Target, an ACT domain-containing protein from Actinomycetota: MSGPRGEARITNIDGHDIDVPPANHMLVVHNDDQPGQIGFVGTVLGDAGVNINDMHVGRSDKGATMVLAIGSPVPPEVLDRLRAADGILSVYALTG

Starting binder, a nanobody: EVQLVESGGGLVQAGGSLRLSCVASGITIEDKKMAWYRQPPGNERDWVATITYLGTQEADSVKGRFTVSRDNAKNTLYLQMNSLEPEDTATYYCWDGNNKIWGQGTLVTVSS

A model of the two together, with the target as the first chain:
């Protein structure tokens, strides 16, 4: 689906309603929609030197999904840290 | 009372396989966040694998070798460990992410 200016947009990821433009590096984080999850993800990525260029949050009946456009790939050990964290259900790294 | 009881650990040669079990009581594990951790001798606990209603994810160091699964009818969490290496030697713990409860652990020793 195209956005308001005709730009390409990603409107659904794994059954969640999300409205984001495609990016070269993306991170999809499914979480339990508890307080502090956005801050945690932002801190972990920031400590690893990964810029977040854009962030969108969609909700579902079982949780929330964050879709992040990021400036660089996330190192495997940082992905493991995110995946291990309480309140995080899954983390997928996408490269366009 | 919520309890997690791990079993299936033992001594195995490098390249071998083991299947660990974690039987839960006092809770129903279906759709819950459950995980395996391990503590190598003299080291801290490391995350190994997680299962949620969305599926499974494994630590990079075990990806492709270890598979987490569950049998809801038996209320049991499994860790299938293949292509074992001496570095996999550790006490393996089951973790209930919802109730924040650990099992007692089961020792896996991988000999070269």
């Amino acid at each position: 689906m195209s956005g308001p200016r005709g730009e390409a947009r990603i409107t659904n990821i794994d059954g969640h309603d999300i409205d984001v433009p495609p990016a070269n590096h993306m991170l999809v984080v499914h979480n339990d929609d508890q307080p502090g999850q956005i801050g945690f993800v932002g801190t972990v990525l920031g400590d690893a030197g990964v810029n977040i260029n854009d962030m969108h949050v969609g909700r579902s009946d079982k949780g929330a999904t964050m879709v992040l456009a990021i400036g660089s790939p996330v190192p495997p050990e940082v992905l493991d840290r995110l995946r291990a964290a309480d309140g995080i259900l899954s983390v997928y790294a996408l490269t366009g | 009372e919520v309890q997690l009881v791990e079993s299936g650990g033992g001594l195995v040669q490098a390249g071998g396989s083991l299947r660990l079990s974690c039987v839960a009581s006092g809770i129903t594990i279906e759709d819950k966040k459950m995980a395996w951790y391990r503590q190598p001798p003299g080291n801290e606990r490391d995350w190994v694998a997680t299962i949620t209603y969305l599926g499974t994810q494994e630590a990079d160091s075990v990806k492709g070798r270890f598979t987490v699964s569950r049998d809801n009818a038996k209320n049991t969490l499994y860790l299938q460990m293949n292509s074992l290496e001496p570095e996999d030697t550790a006490t393996y713990y089951c973790w209930d992410g919802n109730n924040k409860i650990w099992g007692q652990g089961t020792l896996v020793t991988v000999s070269s």

The site spans a helical face of the target (P76, D80, R83, A84), the loop after it (A85, D86, I88), strand residues H30 and L89 to Y92, and loop residue K62. The nanobody sets framework residues W47 and D60 against the helix, CDR2 along the strands, and K33 and K100 against the loop after the helix.

Numbering is sequential along each chain rather than by an antibody scheme. Each step mutates the baseline, the best binder so far. All structures and binding outcomes here are computed predictions, not measurements.

## Step 1: K33N

True or false: K33N weakens predicted binding?

True, and by a lot. In CDR1, K33 hydrogen-bonds to the backbone of target A85 and I88, while the variant has no reliable placement. The shorter asparagine may miss bonds that this baseline depends on.

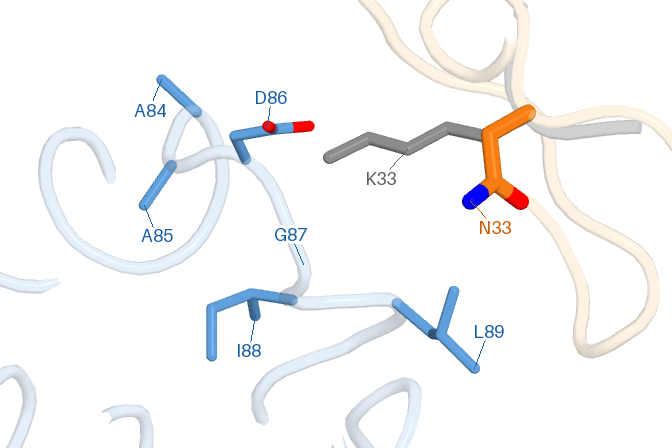
K33N overlaid on the baseline pose near target A85 and I88, with the old side chain gray, the new one orange and target residues blue. Dashes in these pictures mark polar contacts in a single prediction; the text counts only contacts that most of the models share.

## Step 2: Y53L, L54V, Q57G, G97S

After these four mutations, how well does the nanobody bind?

Probably far less well. In the baseline's CDR2, Y53 meets target K62 and L89, L54 meets target H30 and L89, and Q57 hydrogen-bonds to target R83 and the V91 backbone. All three change along with G97 in CDR3, so no single mutation can be blamed.

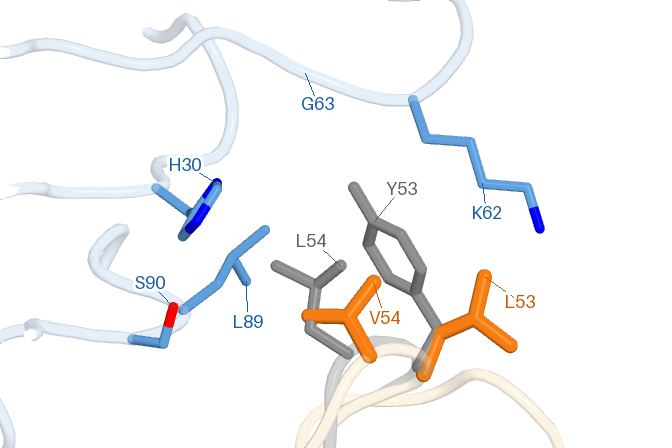
L54V and Y53L overlaid on the baseline pose near target H30, K62 and L89.

## Step 3: K33G, Q57I

What is the net effect on binding of K33G with Q57I?

A large predicted loss. Neither new residue has a side chain that can hydrogen-bond, so the binder presumably gives up its links to the target's loop and to R83 and V91 at once.

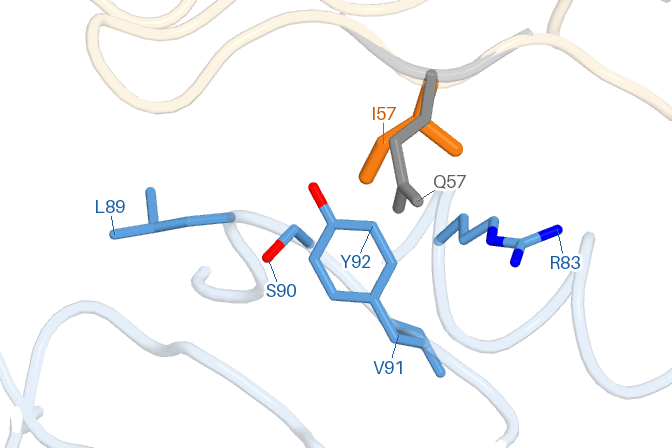
Q57I overlaid on the baseline pose near target R83, S90 and V91.

## Step 4: L54Q

Is it true that the L54Q variant binds less tightly than the baseline?

Yes, it is predicted to bind far less tightly. L54 rests against target H30 and L89, and with glutamine no dependable complex emerges. In this setting, a more polar side chain may support that packing poorly.

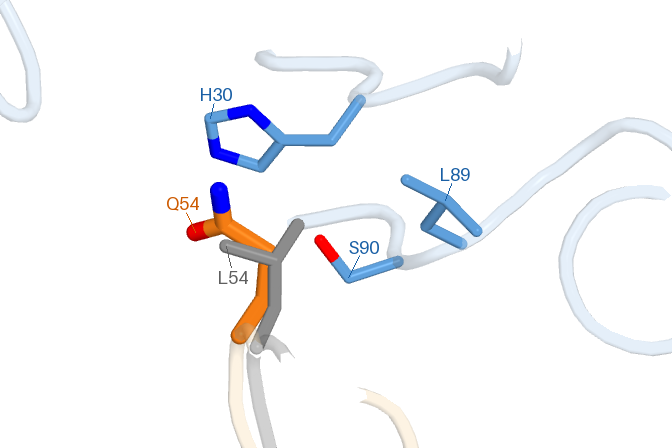
L54Q beside target H30, L89 and S90.

## Step 5: K33M, T52I, Y53W, E58D

How well does the binder hold on after these mutations?

Probably much less well. Methionine cannot make the bonds from K33 to the target backbone, which may contribute. But T52 and Y53, both against target L89, also change, as does E58 at the fringe of target D80, leaving the cause open.

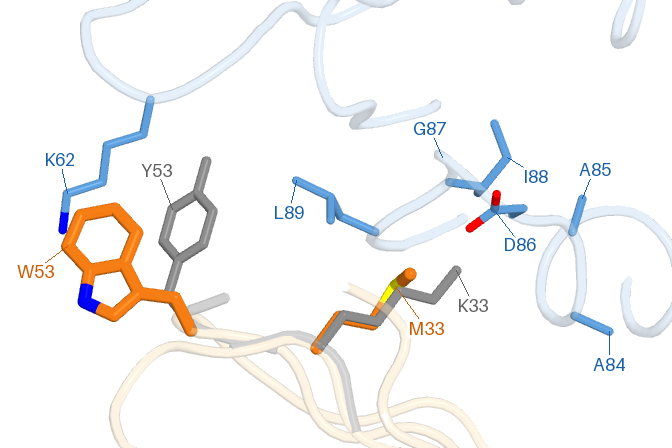
Y53W and K33M overlaid on the baseline pose near target K62, A85, I88 and L89.

## Step 6: T50Y, Q57Y, A59N, G97K

What do these four do to binding overall?

They bring a large predicted loss. Binder T50, A59 and G97 only graze target R83, D80 and D86, respectively, while Q57 bonds to target R83. Two tyrosines might crowd that arginine, though the modelled complex is too uncertain to tell.

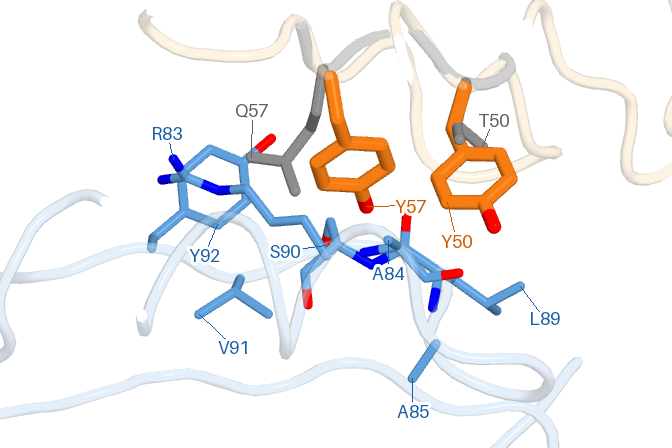
Q57Y and T50Y overlaid on the baseline pose near target R83, S90 and V91.

## Step 7: T52V, Y53T, A59H, G97N

True or false: this variant binds less tightly than the baseline?

True, with a steep predicted drop. Y53T removes the ring lying against target K62 and L89, and T52V removes a hydroxyl near that leucine. Either could matter, as could the larger residues near target D80 and D86.

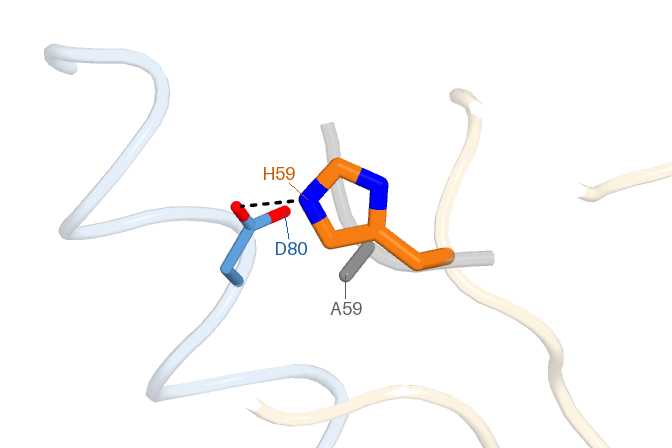
A59H beside target D80.

## Step 8: L54M, Q57N

After L54M and Q57N, how well does the nanobody bind?

Probably far less well, conservative as both look. Methionine remains hydrophobic, but asparagine is one carbon shorter than glutamine and may fail to bridge target R83 and V91. The pair does not separate their effects.

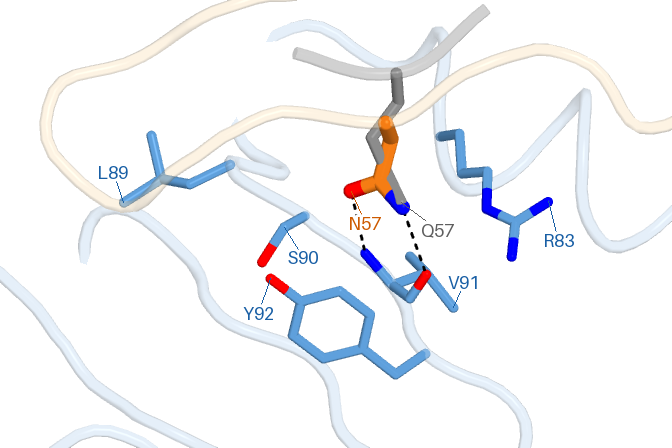
Q57N beside target R83, S90 and V91.

## Step 9: T52K, L54F, G97S, K100H

What is the net effect of this combination?

A heavy loss in predicted binding. In CDR3, K100 forms a salt bridge with target D86, which a mostly neutral histidine is unlikely to keep. Bulkier residues at binder positions 52 and 54 may also disturb the fit around target L89.

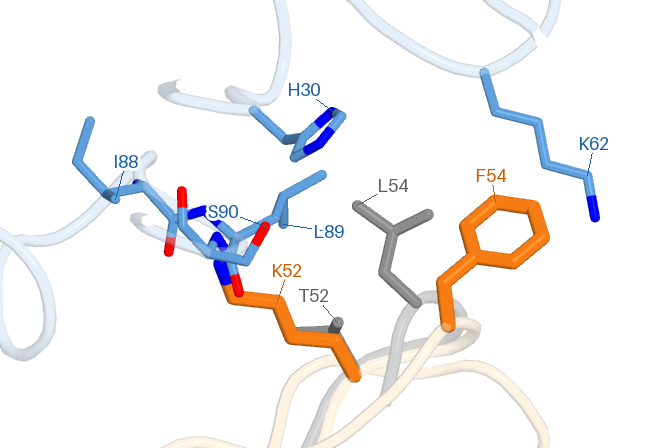
L54F and T52K overlaid on the baseline pose near target H30 and L89.

## Step 10: K33V, Y53F, A59G, K100V

Is it true that these mutations loosen binding?

Yes, greatly, according to the prediction. Both binder lysines facing the target's A85 to I88 loop become valines, whose side chains offer neither charge nor hydrogen bonds. That is a plausible cause, although Y53F and A59G may contribute.

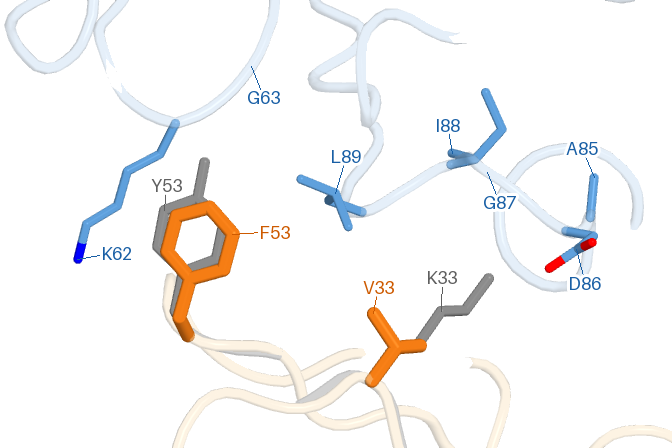
K33V and Y53F overlaid on the baseline pose near target K62, A85, I88 and L89.

## Step 11: T52V, L54F

With T52V and L54F in place, how well does the binder bind?

Probably much less well. Both original residues lean on target L89, and the variant finds no convincing position. Extra hydrophobicity seems insufficient here, perhaps because shape matters too.

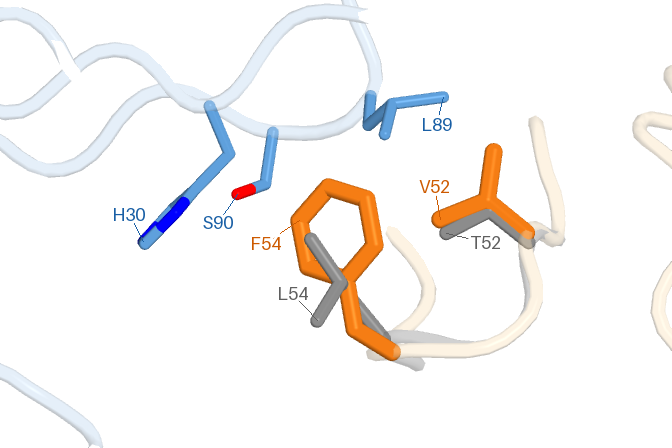
L54F and T52V overlaid on the baseline pose near target H30, L89 and S90.

## Step 12: G97L

What does G97L alone do to binding?

It gives a predicted loss, though a milder one than those so far. G97 just brushes target D86, and the leucine variant cannot be placed with confidence. A nonpolar side chain is probably a poor neighbour for that carboxylate.

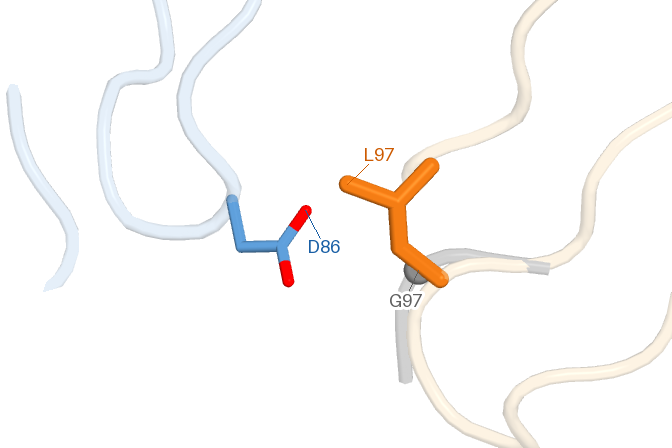
G97L beside target D86.

## Step 13: T28S, G97R

True or false: T28S with G97R binds less tightly than the baseline?

False; predicted binding is roughly equal. Position 28 in CDR1 makes no lasting contact either way. R97 gains a salt bridge to target D32, lies against target D86 and hydrogen-bonds to its backbone. These contacts do not explain the lack of improvement, and the starting design remains the baseline.

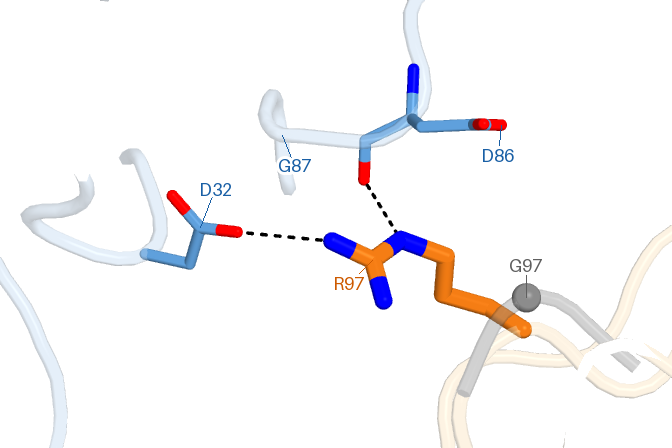
G97R beside target D32, D86 and G87.

## Step 14: Q57V

After Q57V, how well does the nanobody bind?

Probably far less well. Q57 fits against target R83 and S90 while hydrogen-bonding to R83 and the V91 backbone. Valine is short and nonpolar, so this lone mutation suggests that the glutamine's reach and amide matter.

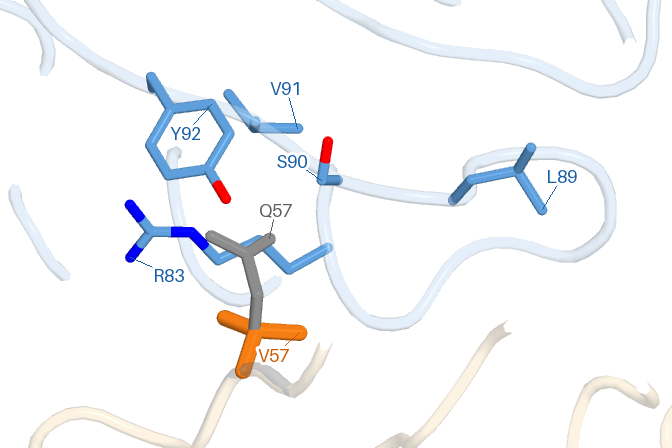
Q57V overlaid on the baseline pose near target R83, S90 and V91.

## Step 15: E30S, T52N, L54I, G97D

Where do these four mutations leave binding?

At a large predicted loss, with no trustworthy complex to inspect. G97D puts a negative charge near target D86, which may repel it. T52N and L54I also alter the surface facing target L89, while binder E30 has no stable contact to lose.

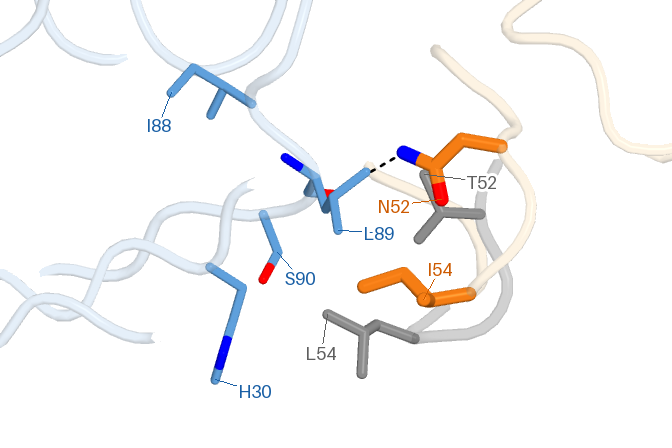
L54I and T52N beside target H30, I88, L89 and S90.

## Step 16: T52N, Y53W, A59K, G97R

Is it true that this variant binds less tightly than the baseline?

No, it is predicted to bind more tightly, and it becomes the baseline. N52 keeps the contact with target L89 and adds a hydrogen bond to its backbone. W53 also rests on L89 but lacks the tyrosine's contacts with target K62, and K59 sits more fully against target D80 than alanine does.

R97 forms a salt bridge with target D86 and bonds to the backbone of target A84 and A85. Meanwhile, binder K33 trades its bonds to target A85 and I88 for a salt bridge with target D32. Positive charge plausibly suits this acidic patch, but the credit belongs to the set, since G97R brings no gain in step 13.

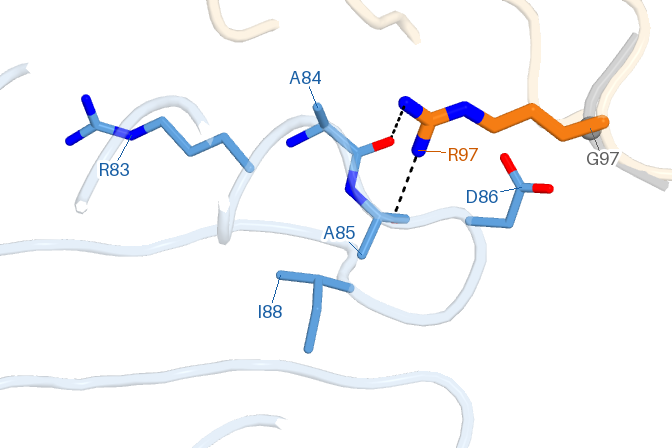
G97R beside target A84, A85 and D86.

## Step 17: L54Q

How well does the new baseline bind once it carries L54Q?

Probably far less well, so leucine stays. As in step 4, changing the residue against target H30 and L89 leaves no credible complex. The four new mutations apparently do not compensate.

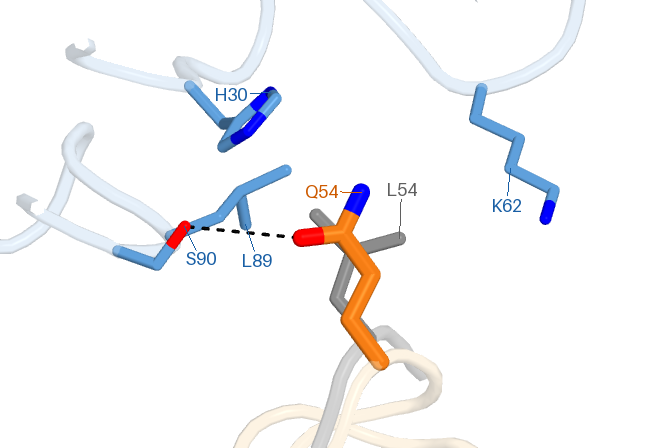
L54Q beside target H30, K62 and L89.

## Step 18: E58F

What is the net effect of E58F?

A predicted gain, and the mutation is carried forward. In CDR2, E58 only skims target D80, and F58 only skims target D80 and R83, so contacts explain little. Removing a negative charge near that aspartate may ease repulsion.

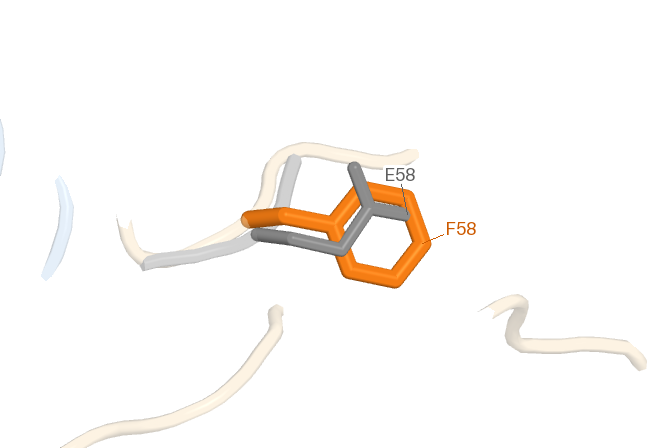
E58F, with no target residue close enough to be drawn.

## Step 19: K33N, L54Q

True or false: K33N with L54Q binds less tightly than the baseline?

False; predicted binding is tighter, and both are kept. In the baseline, K33 forms a salt bridge with target D32, touches target L89 and bonds to the backbone of target D86. N33 retains only the backbone bond. Q54 keeps the leucine's packing against target H30 and L89 but not K62.

These losses do not explain a gain, and each mutation alone fares badly on earlier baselines. Perhaps R97 now holds the target loop and makes K33 dispensable. Whether N33 or F58 makes Q54 acceptable remains unresolved.

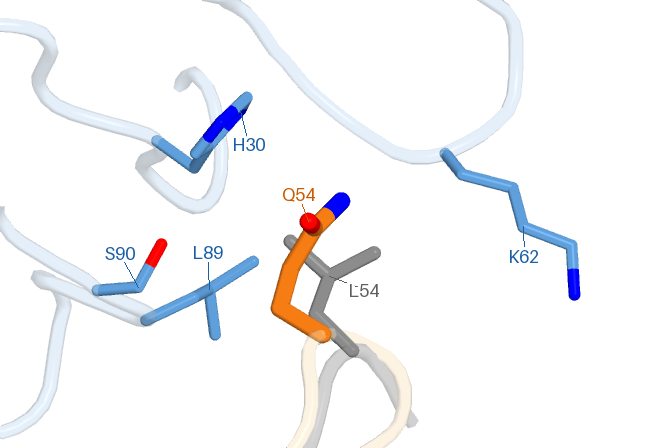
L54Q beside target H30, K62, L89 and S90.

## The resulting design

The best design overall: EVQLVESGGGLVQAGGSLRLSCVASGITIEDKNMAWYRQPPGNERDWVATINWQGTQFKDSVKGRFTVSRDNAKNTLYLQMNSLEPEDTATYYCWDRNNKIWGQGTLVTVSS

It carries K33N, T52N, Y53W, L54Q, E58F, A59K and G97R. It is predicted to bind far better than the start, with a confidently modelled interface.

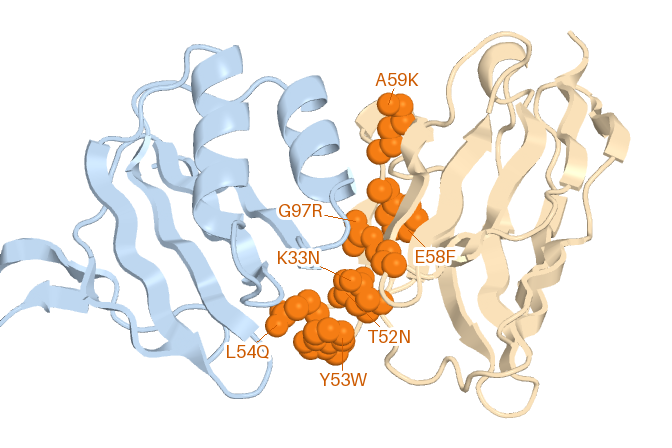
The whole final complex, with the target pale blue, the binder pale orange and side chains that differ from the start as orange spheres.

## What does this target want from a binder?

The predictions favor positive charges and hydrogen-bond donors facing the target's acidic helix and loop. Binder R97 and K100 form salt bridges with target D86, and binder K59 forms one with target D80. R97 also bonds to the target backbone at R83, A84, A85 and I88. Binder N33 and W95 add hydrogen bonds to target D86, and binder Y37 to target A84. Framework W47 and D60 lie along the helix, though no step tests them.

Along the strands, the predictions favor glutamine at binder position 57, bridging target R83 and V91; every variant that replaces it does far worse. Around target L89, the best design uses a small backbone-bonding amide at binder position 52, an aromatic ring at 53 that again reaches target K62, and glutamine at 54, where earlier baselines prefer leucine.

The predictions discourage leucine at binder position 97 and, less certainly, acidic residues at 58 or 97 and the loss of K100. They also discourage changing K33 or L54 alone in the starting design, although a mutation that hurts on one baseline can be part of a gain on another.